# Designing a minibinder against a Cellulomonas DUF86 protein

An aspartate sits among valine, alanine and leucine side chains on one helix of the target, a DUF86 domain-containing protein from Cellulomonas. An 85-residue minibinder is modelled against this surface. All structures and binding effects described here are predicted by computation, and none has been measured.

Target sequence: MKRTTTDLADDALEHLTLIRRYVGEYGLDEEVALDAVALHLSSALDCIGKMPAADRDAACGSEWPQIRSLRNRIAHGYLWIEADVVRGVVREHLDGLEQRLVALVARPDPDV

Starting binder: QEEEEEEEELEERLLRVLNRIFKIFLIFVARFLRRINNSGSKKSPDEIRKEWLKMMPILLDLIRDELKAFERELREEEEEREEQQ

In silico complex, binder last:
Amino acid sequence: MKRTTTDLADDALEHLTLIRRYVGEYGLDEEVALDAVALHLSSALDCIGKMPAADRDAACGSEWPQIRSLRNRIAHGYLWIEADVVRGVVREHLDGLEQRLVALVARPDPDV
Amino acid sequence: QEEEEEEEELEERLLRVLNRIFKIFLIFVARFLRRINNSGSKKSPDEIRKEWLKMMPILLDLIRDELKAFERELREEEEEREEQQ
Repeated sequence: MKRTTTDLADDALEHLTLIRRYVGEYGLDEEVALDAVALHLSSALDCIGKMPAADRDAACGSEWPQIRSLRNRIAHGYLWIEADVVRGVVREHLDGLEQRLVALVARPDPDV
Repeated sequence: QEEEEEEEELEERLLRVLNRIFKIFLIFVARFLRRINNSGSKKSPDEIRKEWLKMMPILLDLIRDELKAFERELREEEEEREEQQ
């Protein structure tokens, strides 16, 4: 069965929740925790990438080029992403991404 | 024959989950070894043990999450089959 945008957004939000738990439990200085954050971030971005373009643009806003570049860097995982890049994403982009994914899931039904 | 096709599909799905888990394991072990070996000085056995103990709960959580995702997939399929009865 094909995954809907709501299914994909819910999956992405699950990954963001786990990111926040790792950051809350370990802070931003523990590299092993940041490796887990990067893996969950990669998974969330894969979910967003499977969405139709209109929904993907809604989730990412004007940040899609930067997010796509980040996804590609993480997807080549044997190069191992740097901790400072992961910290930057958590500090600067996580909240906005989460809010837009929540909005996708909560889209109102059409009027009767 | 339908049982054989279903069995093969499930086997392929399980292998994909195990391959993801194996990849996660390899990444974390490779990064652990890099941390132990790239400091410019030898790590003591106590320091290696300490790094391992930091990694293991996180690695186990990641593996558990992959297995839970597959378990949830299978449960959803079971629920769909029951709804069609």

That aspartate is the target's Asp35, and it faces the binder's first helix. The second helix runs past the target's Tyr22, Tyr26 and His40. Mutations always refer to the binder, and each mutant is built on and compared with the current lead, initially the starting design.

## 1. A30I and R31L

In the binder's first helix, Ala30 has no lasting contact, while Arg31 forms a salt bridge with the target's Asp35. Replacing them with isoleucine and leucine is disfavored by the calculation. Both new side chains reach the target's Leu79, and Leu31 still touches Asp35, but the added hydrophobic contact probably cannot repay the lost charge pair.

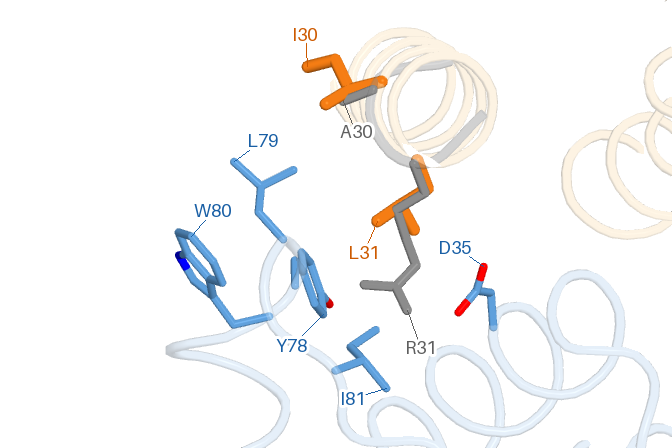
R31L and A30I near the target's Asp35 and Leu79, with old side chains gray, new ones orange and target residues blue. In every panel, a dashed line is a polar contact in that particular model; some don't hold up in repeat predictions, and the text doesn't count them.

## 2. K54L, D61M and E76K

Along the binder's second helix, Lys54 pairs with the target's Glu30, Asp61 grazes its Tyr22, and Glu76 has no regular partner. The mutant is far inferior by the score and cannot be placed reliably. Losing the Glu30 salt bridge may contribute, but three simultaneous mutations obscure the cause.

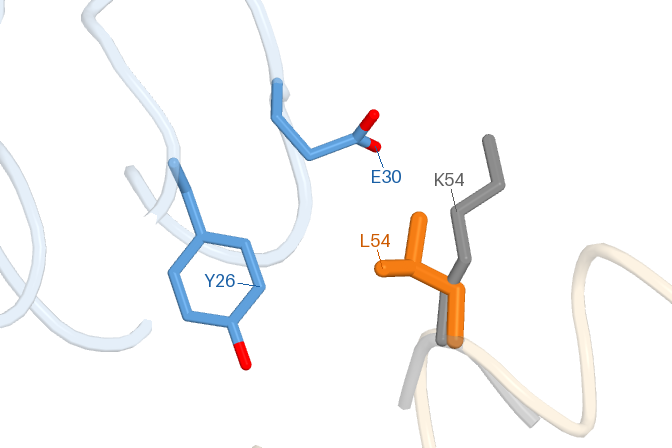
K54L beside the target's Tyr26 and Glu30.

## 3. R31D and R34L

These mutations remove two binder arginines: Arg31, paired with the target's Asp35, and Arg34, resting against its Trp80. The calculation strongly disfavors the pair and finds no convincing binding mode. An aspartate at position 31 would face another carboxylate, so repulsion is plausible, though R34L may share the blame.

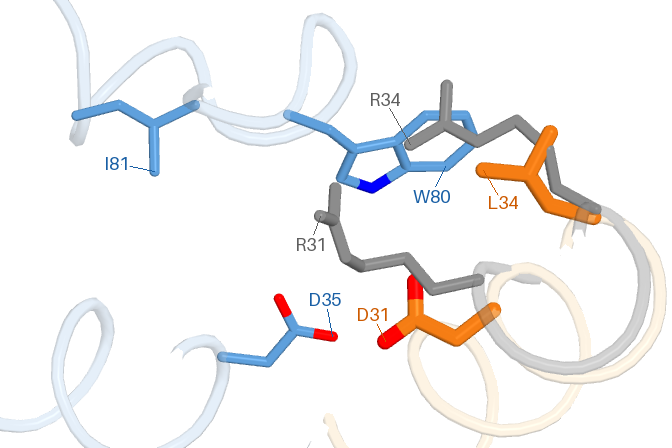
R31D and R34L, overlaid on the earlier pose, with the target's Asp35, Trp80 and Ile81.

## 4. R31E, R34Y and R35I

The binder's Arg31 and Arg35 both form salt bridges with the target's Asp35, and Arg34 contacts its Trp80. By the score, replacing all three is far inferior, and the placement becomes uncertain. The likely problem is that an acidic patch loses its positive partners and gains a negative neighbor.

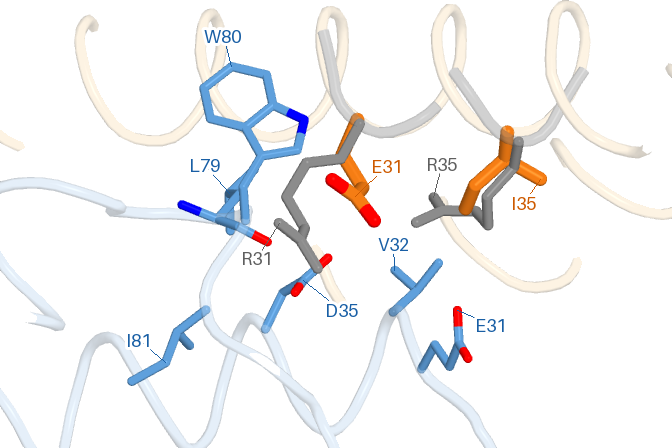
R31E and R35I near the target's Glu31, Asp35 and Trp80.

## 5. I24A and R31M

The binder's Ile24, which leans on the target's Leu39, shrinks to alanine, while methionine replaces Arg31 opposite the target's Asp35. This mutant is heavily disfavored by the calculation, with no dependable pose. Methionine has much of arginine's reach but no charge, and alanine offers little packing surface. Either loss could matter.

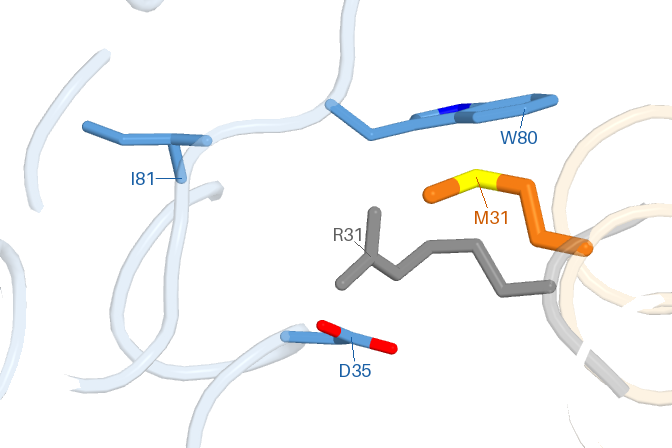
R31M, superimposed on the earlier pose, near the target's Asp35, Trp80 and Ile81.

## 6. F28V and R31K

The binder's Phe28 covers the target's Val32, Asp35, Ala36 and Leu39, next to the salt bridge made by Arg31. Valine and lysine in their places prove far inferior by the score, leaving the pose unresolved. Keeping the positive charge is therefore not enough here. Valine may underfill the patch, or lysine may lack the hydrogen-bonding geometry of arginine.

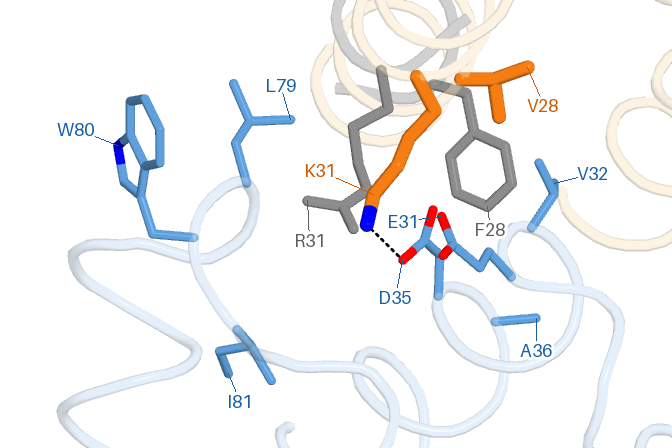
R31K and F28V near the target's Val32, Asp35 and Ala36.

## 7. E9N, D65E and E73R

Asp65, in the binder's second helix, only brushes the target's Leu18 and His40. Glu9 in the opening loop and Glu73 further along the second helix have no consistent contacts. The calculation favors this mutant, which becomes the current lead.

Glu65 lies against the target's Leu18 and Tyr22 and hydrogen-bonds to Tyr22 and His40, while Asn9 and Arg73 find no stable partners. The extra methylene plausibly brings the carboxylate within reach, although D65E is not tested alone.

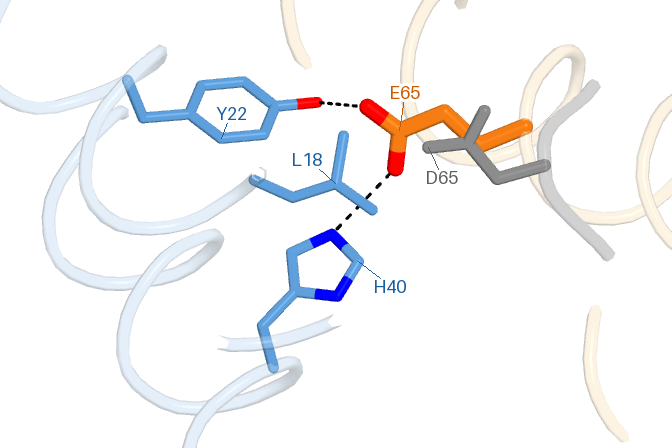
D65E with the target's Leu18, Tyr22 and His40.

## 8. R35H and E80V

The binder's Arg35 pairs with the target's Asp35, whereas Glu80, late in the second helix, has no lasting contact. The score rates the double mutant far inferior. His35 touches the target's Glu31 but makes no salt bridge, and Val80 remains unengaged. Histidine, shorter and mostly neutral, is the likelier cause.

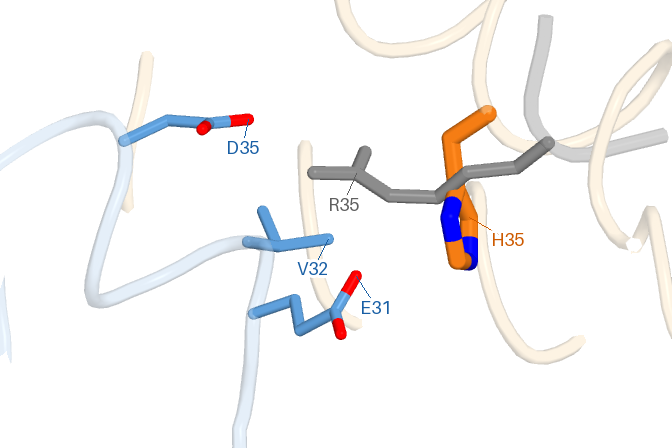
R35H near the target's Glu31, Val32 and Asp35.

## 9. A69M and E76K

Neither Ala69 nor Glu76, both in the binder's second helix, holds a contact with the target. With methionine and lysine there, the mutant is superior by the score and takes over as the current lead.

Met69 lies across the target's Asp11, Glu14 and His15, and Lys76 forms salt bridges with its Asp7 and Asp10. The pose shifts, and the binder's opening loop gains contacts too. Added packing and better charge matching could both help, and their shares cannot be separated.

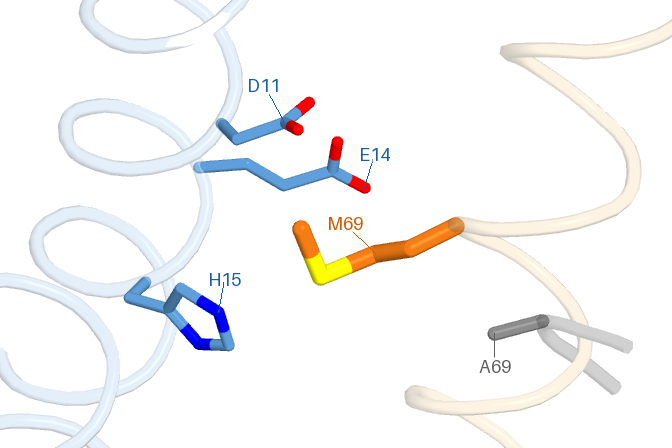
A69M with the target's Asp11, Glu14 and His15.

## 10. A30N

The binder's Ala30 now just skims the target's Leu79. Asparagine here is strongly disfavored by the calculation. It makes no lasting contact, the pose moves, and the opening loop trades partners. A polar amide may suit the leucine or the helix poorly, but the contacts do not explain so large an effect.

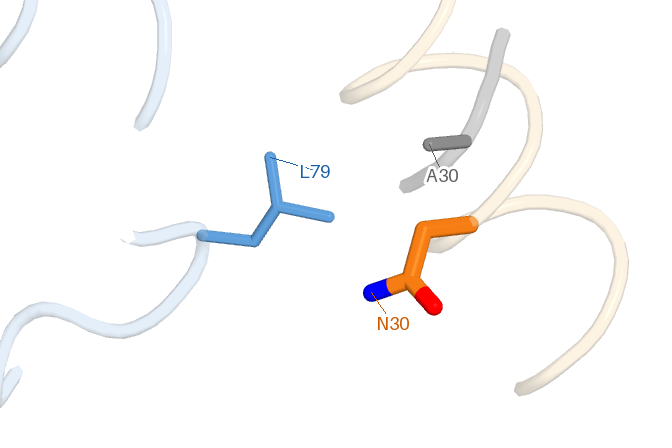
A30N near the target's Leu79.

## 11. E7L

In the binder's opening loop, Glu7 touches the target's Met1 and hydrogen-bonds to the backbone of Met1 and Lys2. The leucine mutant is inferior by the score. Leu7 loses hold of the target, and the binder's Glu2 and Glu5 also lose contacts, suggesting that the carboxylate helps position this loop.

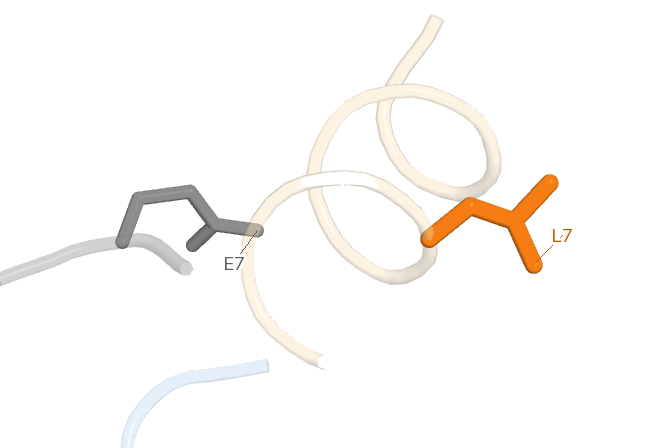
E7L, with the old binder laid onto the new pose and no target residue close enough to draw.

## 12. I58Y

Ile58, in the binder's second helix, nestles against the target's Tyr26, Val32 and Ala33. The calculation disfavors tyrosine by a wide margin. Tyr58 additionally reaches the target's Tyr22 and Ala36, but the binder's Ile24, Phe28 and Lys54 each lose a contact. The larger ring probably crowds the site and displaces its neighbors.

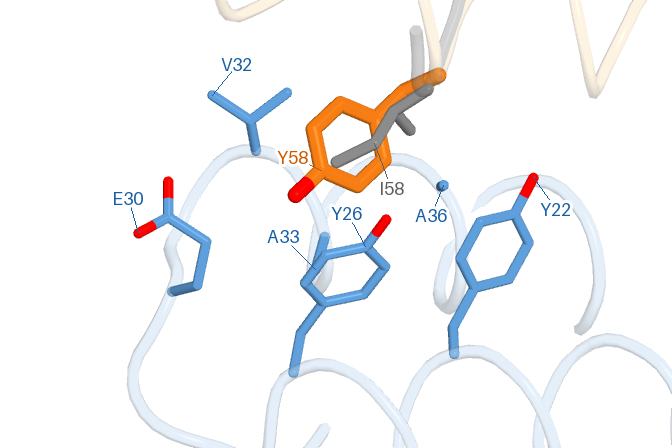
I58Y among the target's Tyr22, Tyr26, Val32, Ala33 and Ala36.

## 13. D61Q

In the current lead, the binder's Asp61 forms a salt bridge with the target's Arg21 and a hydrogen bond with its Tyr22. Glutamine is favored by the calculation, and the mutation is carried forward.

Gln61 rests against Tyr22, while the binder's Glu65 regains its hydrogen bond to that tyrosine and gives up its own bridge to Arg21. A neutral neighbor may free Glu65 to take a better position, which would outweigh the lost charge pairs.

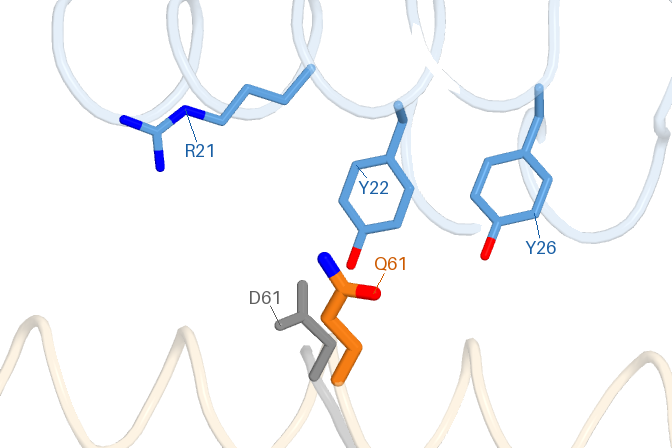
D61Q with the target's Arg21, Tyr22 and Tyr26.

## 14. K23L

Lys23, in the binder's first helix, lies against the target's Tyr78. Leucine leaves the score essentially level, so the current lead stands. Leu23 only grazes the ring, and the binder's Arg20 picks up a hydrogen bond to it, perhaps compensating.

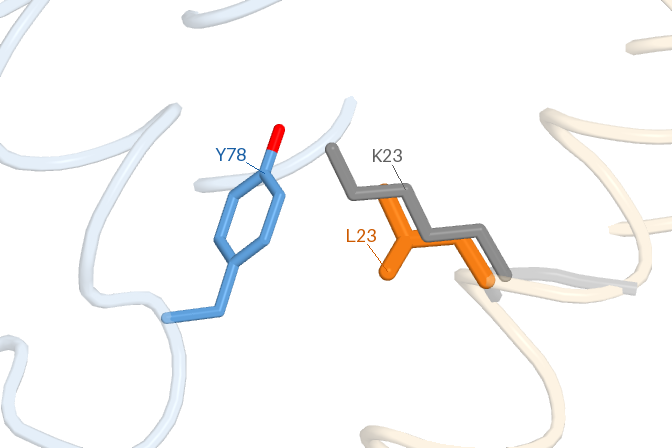
K23L beside the target's Tyr78.

## 15. I27V and K54L

The binder's Ile27 also contacts the target's Tyr78, and Lys54 pairs with its Glu30. Together the mutations are far inferior by the score. Val27 still meets Tyr78, and Leu54 touches the target's Tyr26, Glu30 and Val32, but the salt bridge is gone. Both the missing charge and the smaller side chain at 27 could be costly.

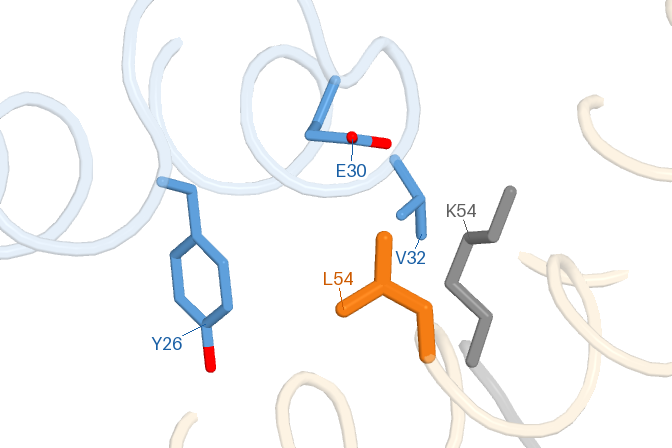
K54L near the target's Tyr26, Glu30 and Val32.

## 16. K54L

Here the binder's Lys54, partner of the target's Glu30, changes alone. The calculation disfavors it, though less than the preceding pair. Leu54 contacts the target's Tyr26 and Glu30, apparently a poor exchange for a salt bridge. The comparison suggests that I27V carries a penalty of its own.

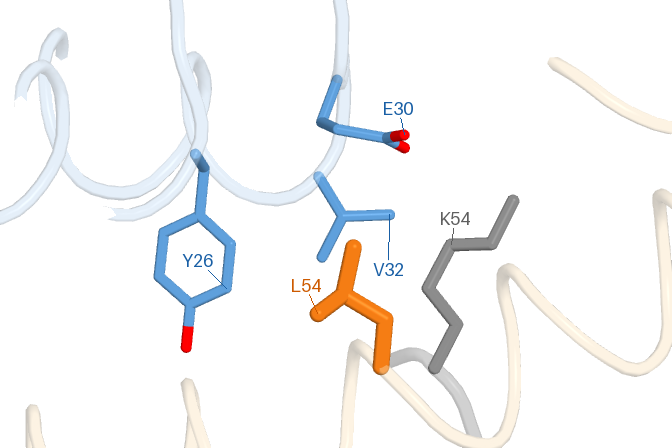
K54L with the target's Tyr26, Glu30 and Val32.

## 17. R73W

Late in the binder's second helix, Arg73 by now forms salt bridges with the target's Asp7 and Asp11. Tryptophan comes out inferior by the score. It touches the target's Met1 instead, and the binder's Gln61 and Met69 each lose a contact. This acidic stretch seems to prefer a cation to a bulky ring.

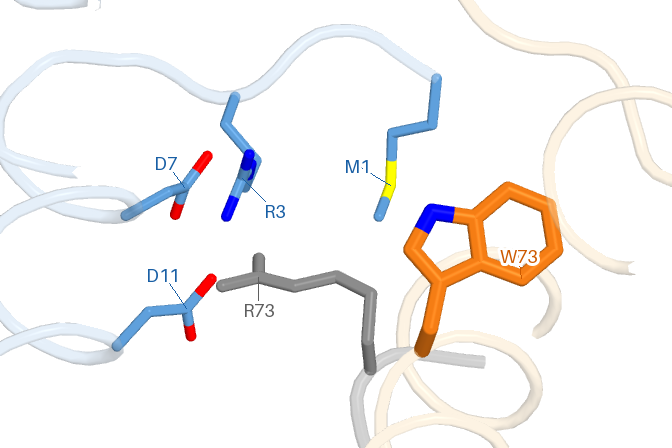
R73W near the target's Met1, Arg3, Asp7 and Asp11.

## 18. R20Q and L67I

Neither Arg20 in the binder's first helix nor Leu67 in its second has a persistent target contact. The calculation neither favors nor disfavors the mutant, and it is not retained. Gln20 brushes the target's Ser43 and Ile67 stays out of contact, consistent with both being peripheral to the interface.

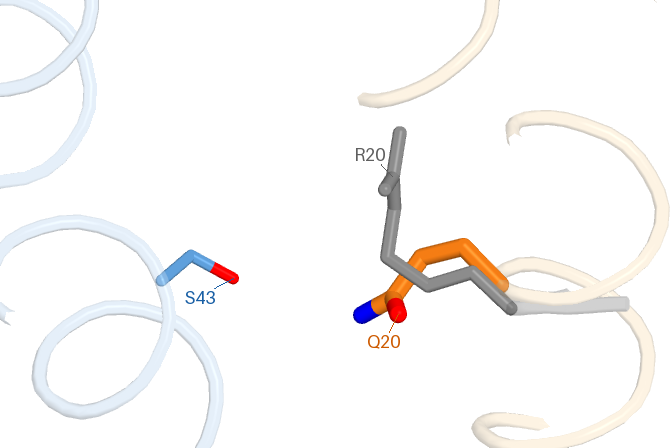
R20Q near the target's Ser43.

## 19. R31H, R35I and E65F

The binder's Arg31 and Arg35 pair with the target's Asp35, and Arg31 also hydrogen-bonds to the backbone of its Tyr78 and Leu79. The binder's Glu65 hydrogen-bonds to the target's Tyr22 and His40. Changing all three is sharply disfavored by the calculation.

His31 makes a hydrogen bond to Asp35, but both salt bridges vanish and Ile35 disengages. Phe65 lies against the target's Glu14, His15 and Leu18 without hydrogen bonding. Disrupting two polar networks at once probably explains the drop.

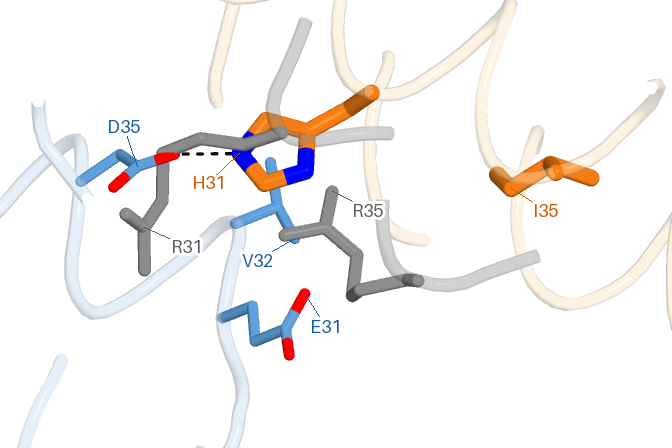
R31H and R35I near the target's Glu31, Val32 and Asp35, with the old binder laid onto the new pose.

## The resulting design

The best design is mutant 13, carrying E9N, D61Q, D65E, A69M, E73R and E76K. It is far superior to the start by the score, and its interface is predicted with confidence.

Final binder: QEEEEEEENLEERLLRVLNRIFKIFLIFVARFLRRINNSGSKKSPDEIRKEWLKMMPILLQLIREELKMFERRLRKEEEEREEQQ

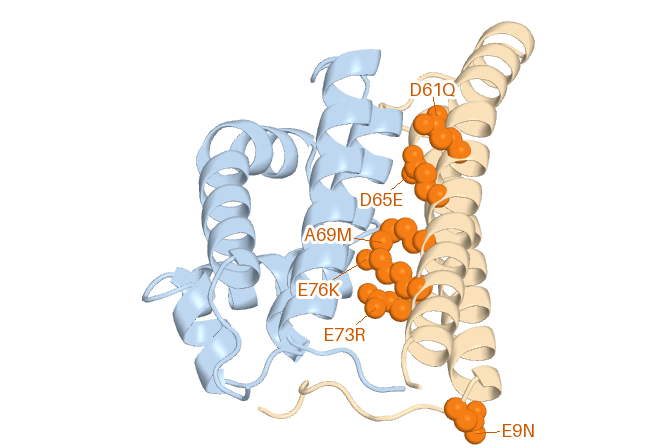
The final complex, with the target pale blue, the binder pale orange and side chains that differ from the start as orange spheres.

## What the target wants

Around the target's Asp35, the predictions favor arginines at binder positions 31 and 35. Every mutant replacing either is disfavored, although each also carries other mutations. Beside them, the binder's Ile24, Phe28, Met55, Ile58 and Leu62 cover the hydrophobic strip formed by the target's Val32, Ala33, Ala36 and Leu39, while Ile27 meets its Tyr78 and Arg34 its Trp80.

Along the second helix, the predictions favor Lys54 opposite the target's Glu30, and neutral Gln61 beside Glu65 at the target's Tyr22 and His40. Further on, they favor designs with Met69 near the target's His15 and Arg73 against its Asp7 and Asp11. Lys76 arrives with Met69, but its salt bridges are absent from the final model, so its role is less certain.

The calculations argue against trading the Glu30, Asp35 or Asp7 salt bridges for hydrophobic contact, putting tyrosine at binder position 58 or asparagine at 30, and replacing the loop's Glu7 with leucine. Binder positions 20, 23 and 67 appear to tolerate the substitutions tried.